The target was subunit IIA of an Enterococcus PTS sugar transporter, or possibly one domain of it. The site was a surface of strands, loops and short helical stretches, with several leucines among histidines and other polar or charged residues.

Target sequence: MGSPLFGKVFSLKSVPLHPLAQGILGEGVVVLPYEGKLVAPFAGEVVSILPNQHVITLRSEKGTELLIHLGINSKKAANDLFKLNKMAGDQIYPGESLIEFDLTLLKELGIDSRSMIILLEAEGEFIWKEELNYLETFVEIEEK

The starting binder was a 112-residue nanobody: EVQLVESGGGLVQAGGSLRLSCVASGINVELTILAWYRQPPGNERDWVATIFLDKTFYADSVKGRFTVSRDNAKNTLYLQMNSLEPEDTATYYCWDNQYDIWGQGTLVTVSS

Folding the sequences together gives this model.
């Protein structure tokens, strides 16, 4: 599975105070993005976008679901900090821009841009790297 | 104002059942990630169960005995607890991801 973000990689343990980082929804990684763009990691669909637009769930054509939580405290952000290019139910193709955000503005507002990428209800072997580029393989999904 | 209020705790015999409720205000339970946590006396808060969209997730210690659900019309999260054991004794909290808000908790005591 390719990376939806371009940035520096950390384990979920790097955000120990956040309940989602304790693995309650599945295994995952943290990415500190170098660019304010979230891309589709695979062909599939958008399952949901939560109300303040900091959480998006994607489903691949093979049924694998991925949750991306943008920022650690992004729920304190003002409206429209995250520009949506897709809606729930939309089809996605690898590399399409899904959400855009301004890293400089987030930093000015004191928002931690570290983002969680969580593999829902599936297991995978994570390929640990210091950095990931867009669509660079970061996890190999185990067959059902 | 965003608020979560738990209820339904009490004293129950081992092997018994109890249903907890968490009534939400200022958020839509259908549109957020919701979870139950518990804090045993003298211990740290432990994750119990999560509901998100049509998916439910459980800690290994409660799987098969506890069921998390929600009623969208009542804006309420539930935890059905069956086959209760003394180690299930704890204060139970509901939690919401959208605002990172905790309820005040409801005490469950399971006697042998």
């Amino acid at each position: 599975m390719g990376s939806p973000l371009f940035g520096k990689v950390f384990s979920l343990k790097s955000v120990p105070l956040h309940p989602l980082a304790q693995g309650i929804l599945g295994e995952g990684v943290v990415v500190l993005p170098y660019e304010g763009k979230l891309v589709a990691p695979f062909a599939g669909e958008v399952v949901s976008i939560l109300p303040n637009q900091h959480v998006i769930t994607l489903r691949s054509e093979k049924g694998t679901e991925l949750l991306i939580h943008l920022g650690i405290n992004s729920k304190k952000a003002a409206n429209d900090l995250f520009k949506l290019n897709k809606m729930a139910g939309d089809q996605i193709y690898p590399g399409e821009s899904l959400i855009e955000f301004d890293l400089t503005l987030l930093k000015e507002l004191g928002i931690d841009s570290r983002s969680m990428i969580i593999l829902l209800e599936a297991e995978g072997e994570f390929i640990w790297k210091e950095e990931l580029n867009y669509l660079e393989t970061f996890v190999e999904i185990e067959e059902k | 104002e965003v608020q979560l209020v738990e209820s339904g705790g009490g004293l129950v015999q081992a092997g018994g059942s109890l249903r907890l409720s968490c009534v939400a205000s200022g958020i839509n339970v259908e549109l957020t990630i919701l979870a139950w946590y518990r804090q045993p006396p003298g211990n740290e808060r432990d994750w119990v169960a999560t509901i998100f969209l049509d998916k439910t997730f459980y800690a290994d210690s409660v799987k098969g005995r506890f069921t998390v659900s929600r009623d969208n019309a009542k804006n309420t999260l539930y935890l059905q607890m069956n086959s209760l054991e003394p180690e299930d004794t704890a204060t139970y909290y509901c939690w919401d991801n959208q605002y990172d808000i905790w309820g005040q908790g409801t005490l469950v005591t399971v006697s042998s």

All structures here were computed, and every verdict on binding was a prediction from the modelled interface, with nothing measured. Numbering is sequential along each chain and follows no antibody scheme. Residues belong to the binder unless marked as the target's. Each candidate was built on and compared with the template, the best design up to that point.

Candidate 1 carried I33→L in CDR1, where the isoleucine lay against target L20, L25 and L50. It was a poorer predicted binder, with no reliable placement on the target. Since the two side chains are isomers, the patch probably selected for shape as well as hydrophobicity.

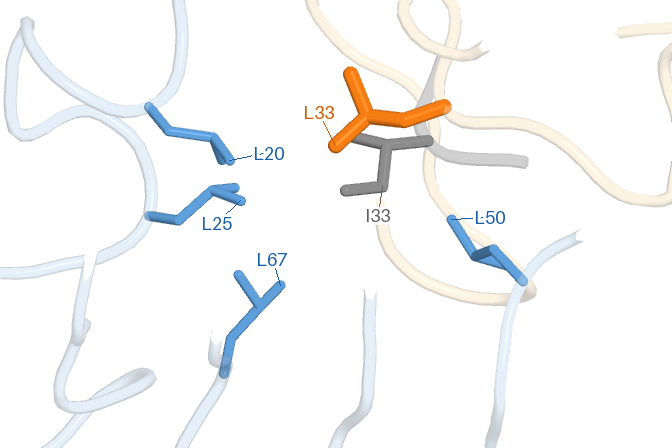
I33→L beside target L20, L25 and L50, with the old side chain gray, the new one orange and target residues blue. Each close-up shows one of several predicted models, with close polar atoms joined by dashes; the discussion ignores those that don't recur across predictions.

Candidate 2 combined F52→I + N97→W. In CDR2, F52 rested on target L50 and L67; in CDR3, N97 grazed target H18, L20, H54, V55 and H69. By the model, this pair was less likely to bind. Its position was uncertain, though crowding by the much larger tryptophan was one possible cause.

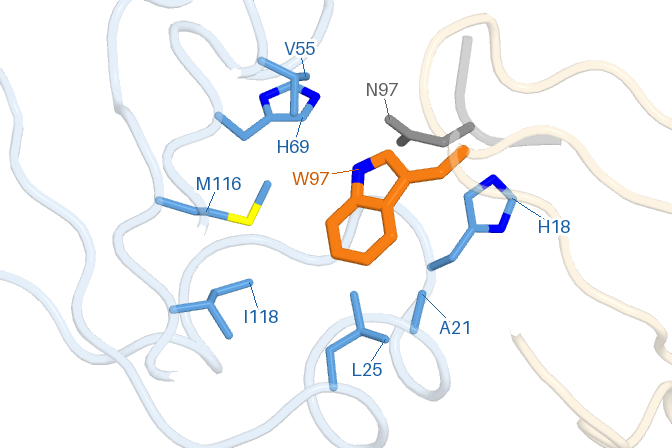
N97→W among target H18, V55 and H69.

Candidate 3 tried T50→N + F57→K in CDR2, where both old residues touched target L25 and F57 also met target E121. Predicted binding was about unchanged, so the template stayed. Both new side chains hydrogen-bonded to the target backbone at I24, and K57 also at target G23. Meanwhile F52 left target L50, perhaps offsetting those gains.

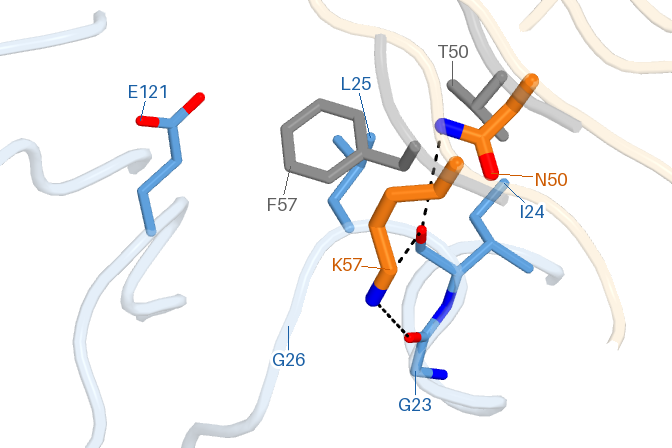
T50→N + F57→K near target G23, I24, L25 and E121.

Candidate 4 made F57→R + Q98→E, replacing the ring on target L25 and E121 and a CDR3 glutamine on target P51. It was a better predicted binder and became the template. R57 kept the contact with target L25 and hydrogen-bonded to the backbone of target G23 and I24, while E98 added packing and a backbone hydrogen bond with target N52. Y37 and T50 gained hydrogen bonds to target Q22 and I24, respectively. This polar network plausibly helped, though neither replacement was tested alone.

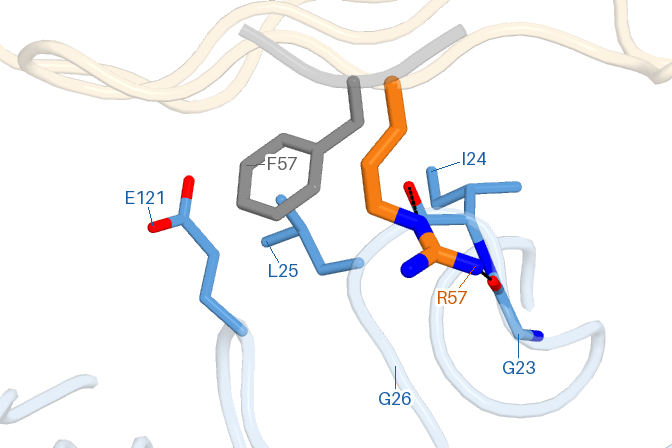
F57→R beside target G23, I24 and L25.

Candidate 5 introduced F52→Q + R57→Y. F52 had covered target L25, L50 and L67, and R57 had bonded to the target backbone. The result was far less likely to bind, by the model, and had no dependable pose. A polar amide among leucines, the loss of arginine's bonds, or both may have been responsible.

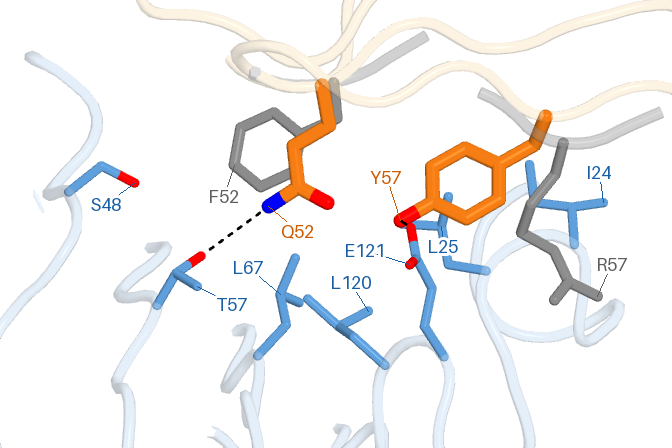
F52→Q + R57→Y with target L25, L67 and E121.

Candidate 6 paired L53→N + R57→F, altering a CDR2 leucine on target S48 and the same backbone-bonding arginine. It proved a far poorer predicted binder. N53 only brushed target V47, F57 lay on target L25, and the hydrogen bonds to target Q22, G23 and I24 disappeared. Losing packing and polar contacts together probably outweighed a regained salt bridge from K55 to target E121.

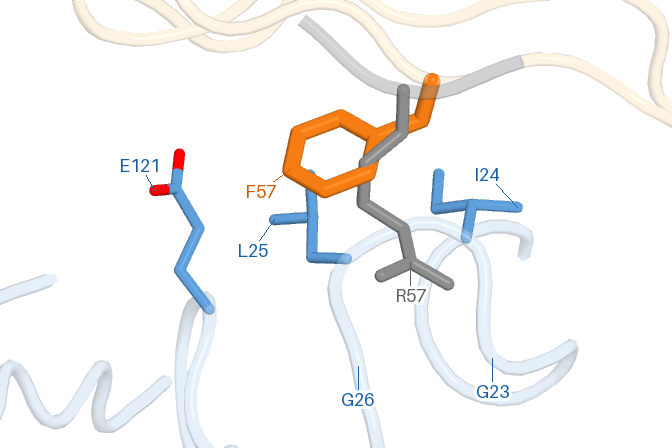
R57→F near target G23, I24 and L25.

Candidate 7 brought F52→L + Y99→F. F52 sat on target L25, L50 and L67, whereas Y99 in CDR3 scarcely reached target N52 and K75. The model judged it more likely to bind, and both replacements were kept. L52 packed only against target L25, and F99 skimmed target K75. These sparser contacts did not explain the gain.

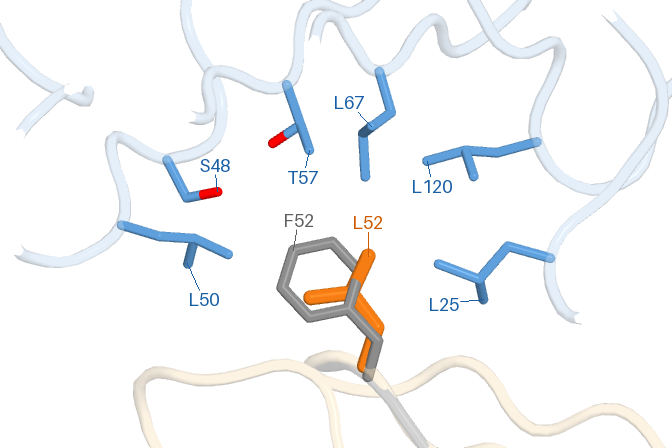
F52→L among target L25, L50 and L67.

Candidate 8 carried L52→V + W95→L, where L52 met target L25 and the CDR3 tryptophan lay on target P19 and I24. A far poorer predicted binder resulted, without a trustworthy complex. Shrinking both side chains may have left the nonpolar surface underfilled.

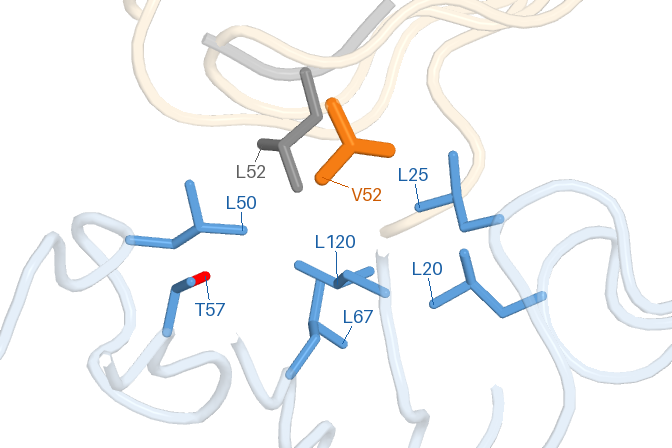
L52→V with target L25, L50 and L67.

Candidate 9 tested L31→F + T50→D. L31 in CDR1 touched target P51, while T50 lay against target I24 and L25 and bonded to the former's backbone. By the model, binding was far less likely, and no clear pose emerged. Aspartate would be costly to bury there and normally cannot donate a side-chain hydrogen bond, but the bulkier F31 could also have contributed.

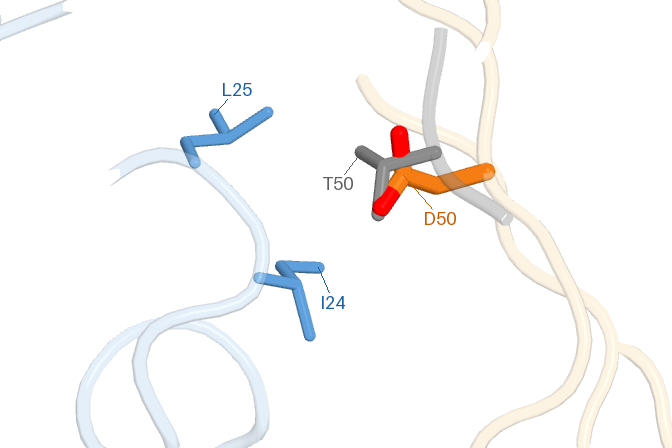
T50→D beside target I24 and L25.

Candidate 10 changed CDR3 with W95→M + E98→F, at residues resting on target P19 and I24 and on target P51, respectively. It was a far poorer predicted binder that could not be placed reliably. As in candidate 8, losing the broad indole ring was a possible cause, again entangled with a second replacement.

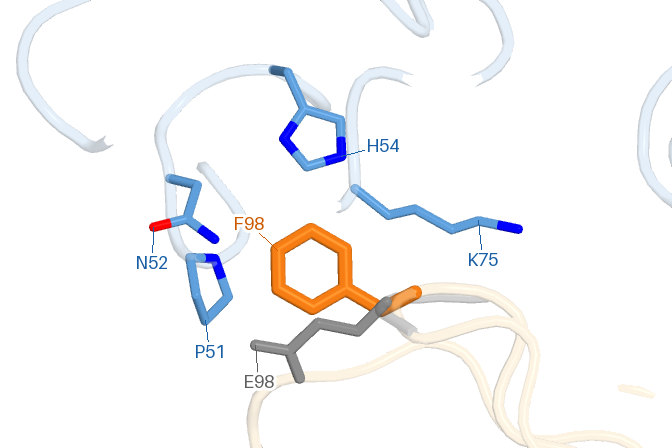
E98→F near target P51, N52 and H54.

Candidate 11 made E98→G + D100→P in the same loop. E98 touched target P51, and D100 formed a salt bridge with target K75. This version was less likely to bind, by the model. G98 hardly met the target, P100 touched target K75 without a charge to pair, and Y37 traded its bond to target Q22 for packing on target P19. Glycine and proline may also have disturbed the loop's shape.

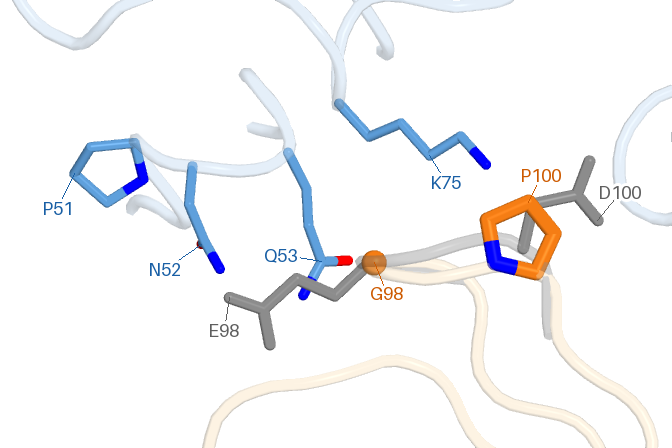
E98→G + D100→P with target P51, Q53 and K75.

Candidate 12 joined I33→W + L53→Y. I33 nestled among target L20, L25 and L50, while L53 lightly touched target V47, S48 and T57. The outcome was a far poorer predicted binder with an unresolved pose. The large rings may simply not have fitted.

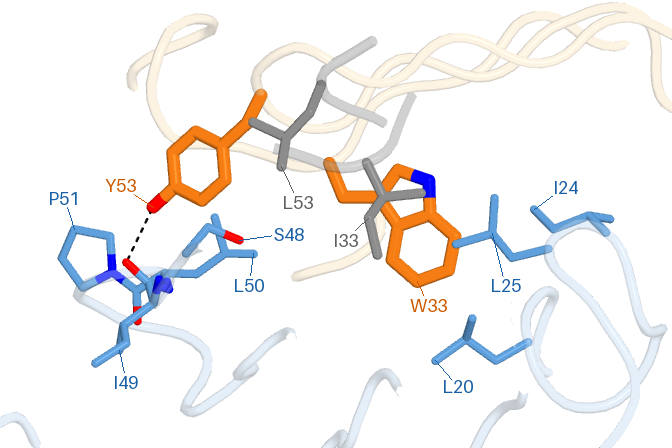
I33→W + L53→Y near target L20, L25, S48 and L50.

Candidate 13 had the single replacement D100→Q, at the aspartate paired with target K75. It was more likely to bind, by the model, and took over as template. Q100 hydrogen-bonded to target H18 and the backbone of target I72, and N97 gained a bond to target H69. The longer, neutral amide apparently suited this polar region better than the salt bridge had.

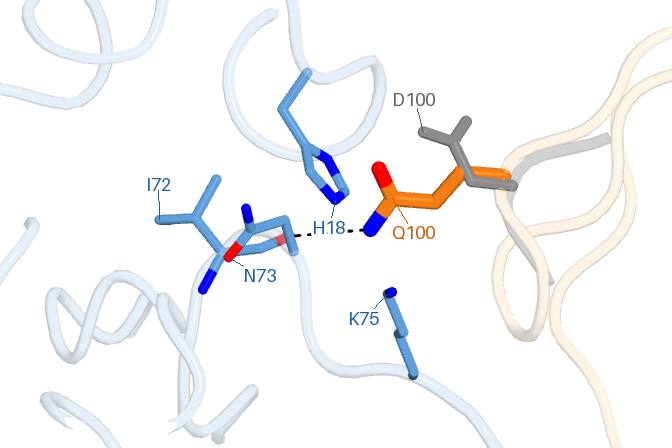
D100→Q among target H18, I72 and K75.

Candidate 14 tried K55→W + R57→Y in CDR2. K55 made salt bridges with target E65 and E121, and R57 touched target L25 and bonded to the backbone of target G23. It came out a poorer predicted binder. W55 packed broadly and hydrogen-bonded to target E65, and Y57 lay on target L25 and E121. The added packing probably could not repay the loss of positive charge beside the glutamates.

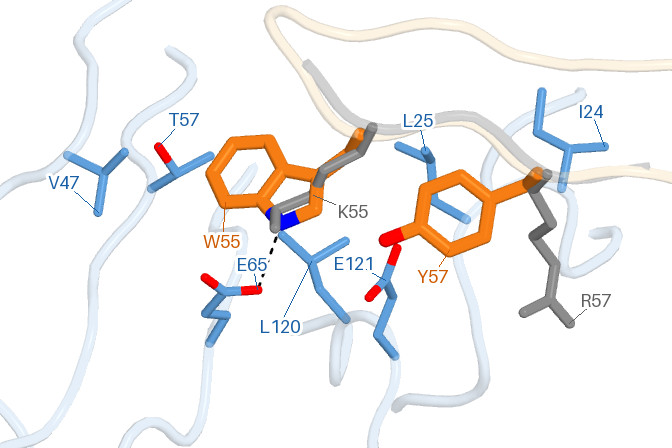
K55→W + R57→Y with target L25, E65, L120 and E121.

Candidate 15 combined L53→P + R57→F, where L53 merely grazed target S48 and R57 held target G23 and L25. This was a better predicted binder and the new template. P53 settled on target S48 and L50, and F57 on target L25, L120 and E121. L52 reached target L67, and T32 and the L31 backbone bonded to target Q53. Since R57→F had also appeared in candidate 6, its value seemed to depend on context, perhaps on rigid proline positioning the loop.

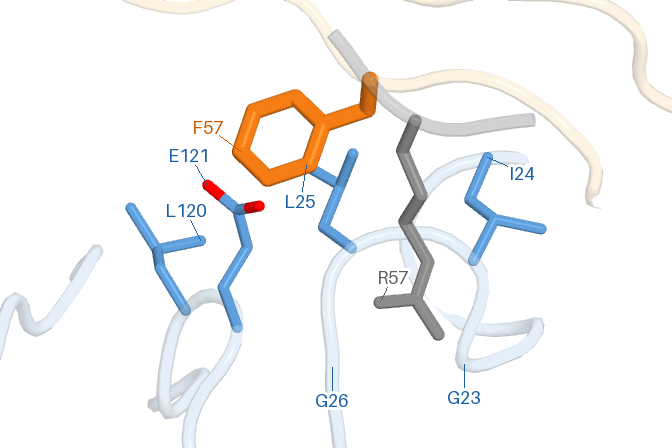
R57→F beside target L25, L120 and E121.

Candidate 16 carried E98→Y alone. The glutamate had hydrogen-bonded to target N52 and lain against target N52 and Q53. The model found the variant less likely to bind. Y98 touched target P51, N52 and H54 without that bond, while L31 and T32 lost their bonds to target Q53 and N97 its bond to target H18. The ring seemingly unsettled a shared polar network.

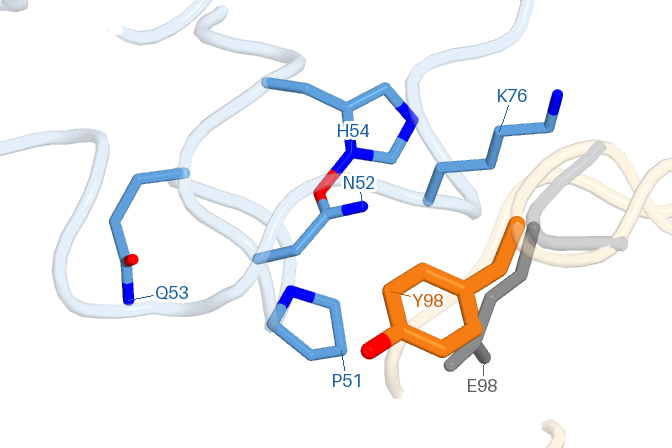
E98→Y near target P51, N52, Q53 and H54.

Candidate 17 made F99→Y + Q100→N. F99 had no lasting target contact, and Q100 bonded to the backbone of target I72. It was about equally likely to bind, by the model, and was not carried forward. Y99 likewise made no steady contact, and N100 just brushed target P19, suggesting that the glutamine's backbone bond was dispensable.

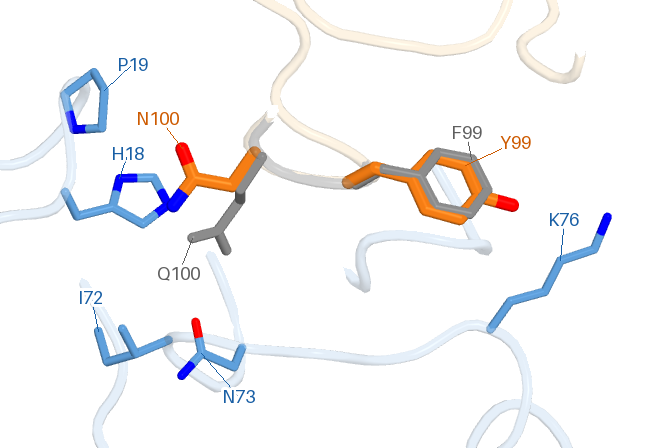
F99→Y + Q100→N with target H18, P19 and I72.

Candidate 18 introduced I33→D + D54→N. I33 lay on target L20 and L50, its backbone bonded to target Q53. D54 in CDR2 touched target V47 and paired with target R59, close to the like-charged target E65. It was a far poorer predicted binder, with no credible placement. Burying a charge among leucines was a likely cause, though removing the salt bridge may also have mattered.

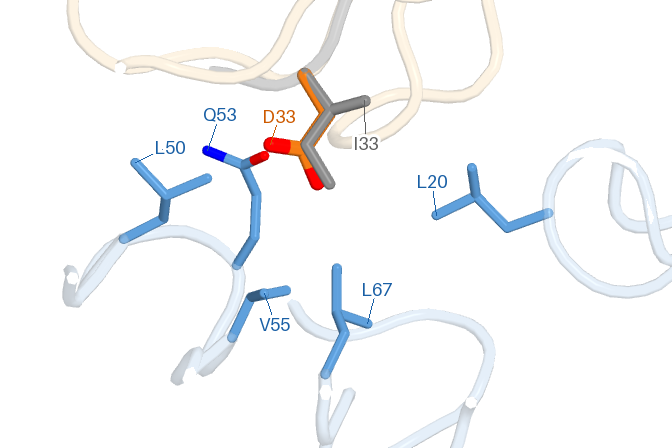
I33→D, laid onto the template's pose, near target L20, L50 and Q53.

The best design overall was candidate 15: EVQLVESGGGLVQAGGSLRLSCVASGINVELTILAWYRQPPGNERDWVATILPDKTFYADSVKGRFTVSRDNAKNTLYLQMNSLEPEDTATYYCWDNEFQIWGQGTLVTVSS

It differed from the start by F52→L + L53→P + Q98→E + Y99→F + D100→Q, position 57 having returned to phenylalanine. It was a far better predicted binder than the start, with a confidently modelled interface.

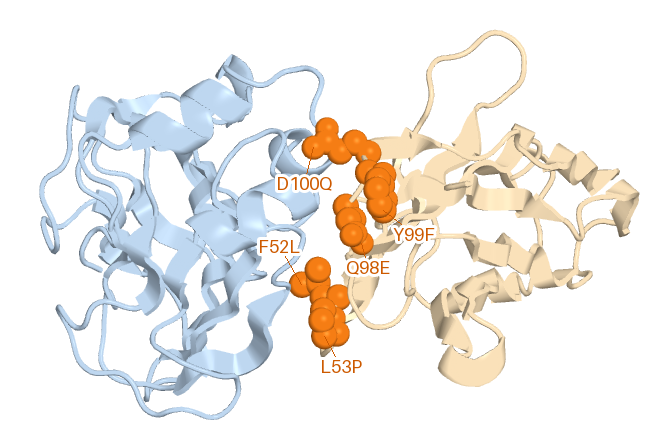
The whole final complex, with the target pale blue, the binder pale orange and side chains that differ from the start as orange spheres.

The predictions favored closely fitted nonpolar side chains over the target's hydrophobic patch: I33 on target L20 and L50, framework W47 on target I24, L52 on target L67, P53 on target S48 and L50, and W95 on target H18, P19 and L20. Small, neutral T50 and aromatic F57 covered target L25, although arginine at 57 had served in earlier templates.

Around that patch they favored complementary charges, with K55 facing target E65 and E121 and D54 facing target R59. Hydrogen bonds completed the interface, from CDR1 to target Q53, from N97 to target H18, Q53 and H69, and from E98 to target N52. Position 100 did best with a neutral amide. The clearest things to avoid were leucine at 33 and tyrosine at 98, each tested alone. Paired replacements also argued, less directly, against acids at 33 or 50, large rings at 33, 53, 55 or 97, and a smaller side chain at 95.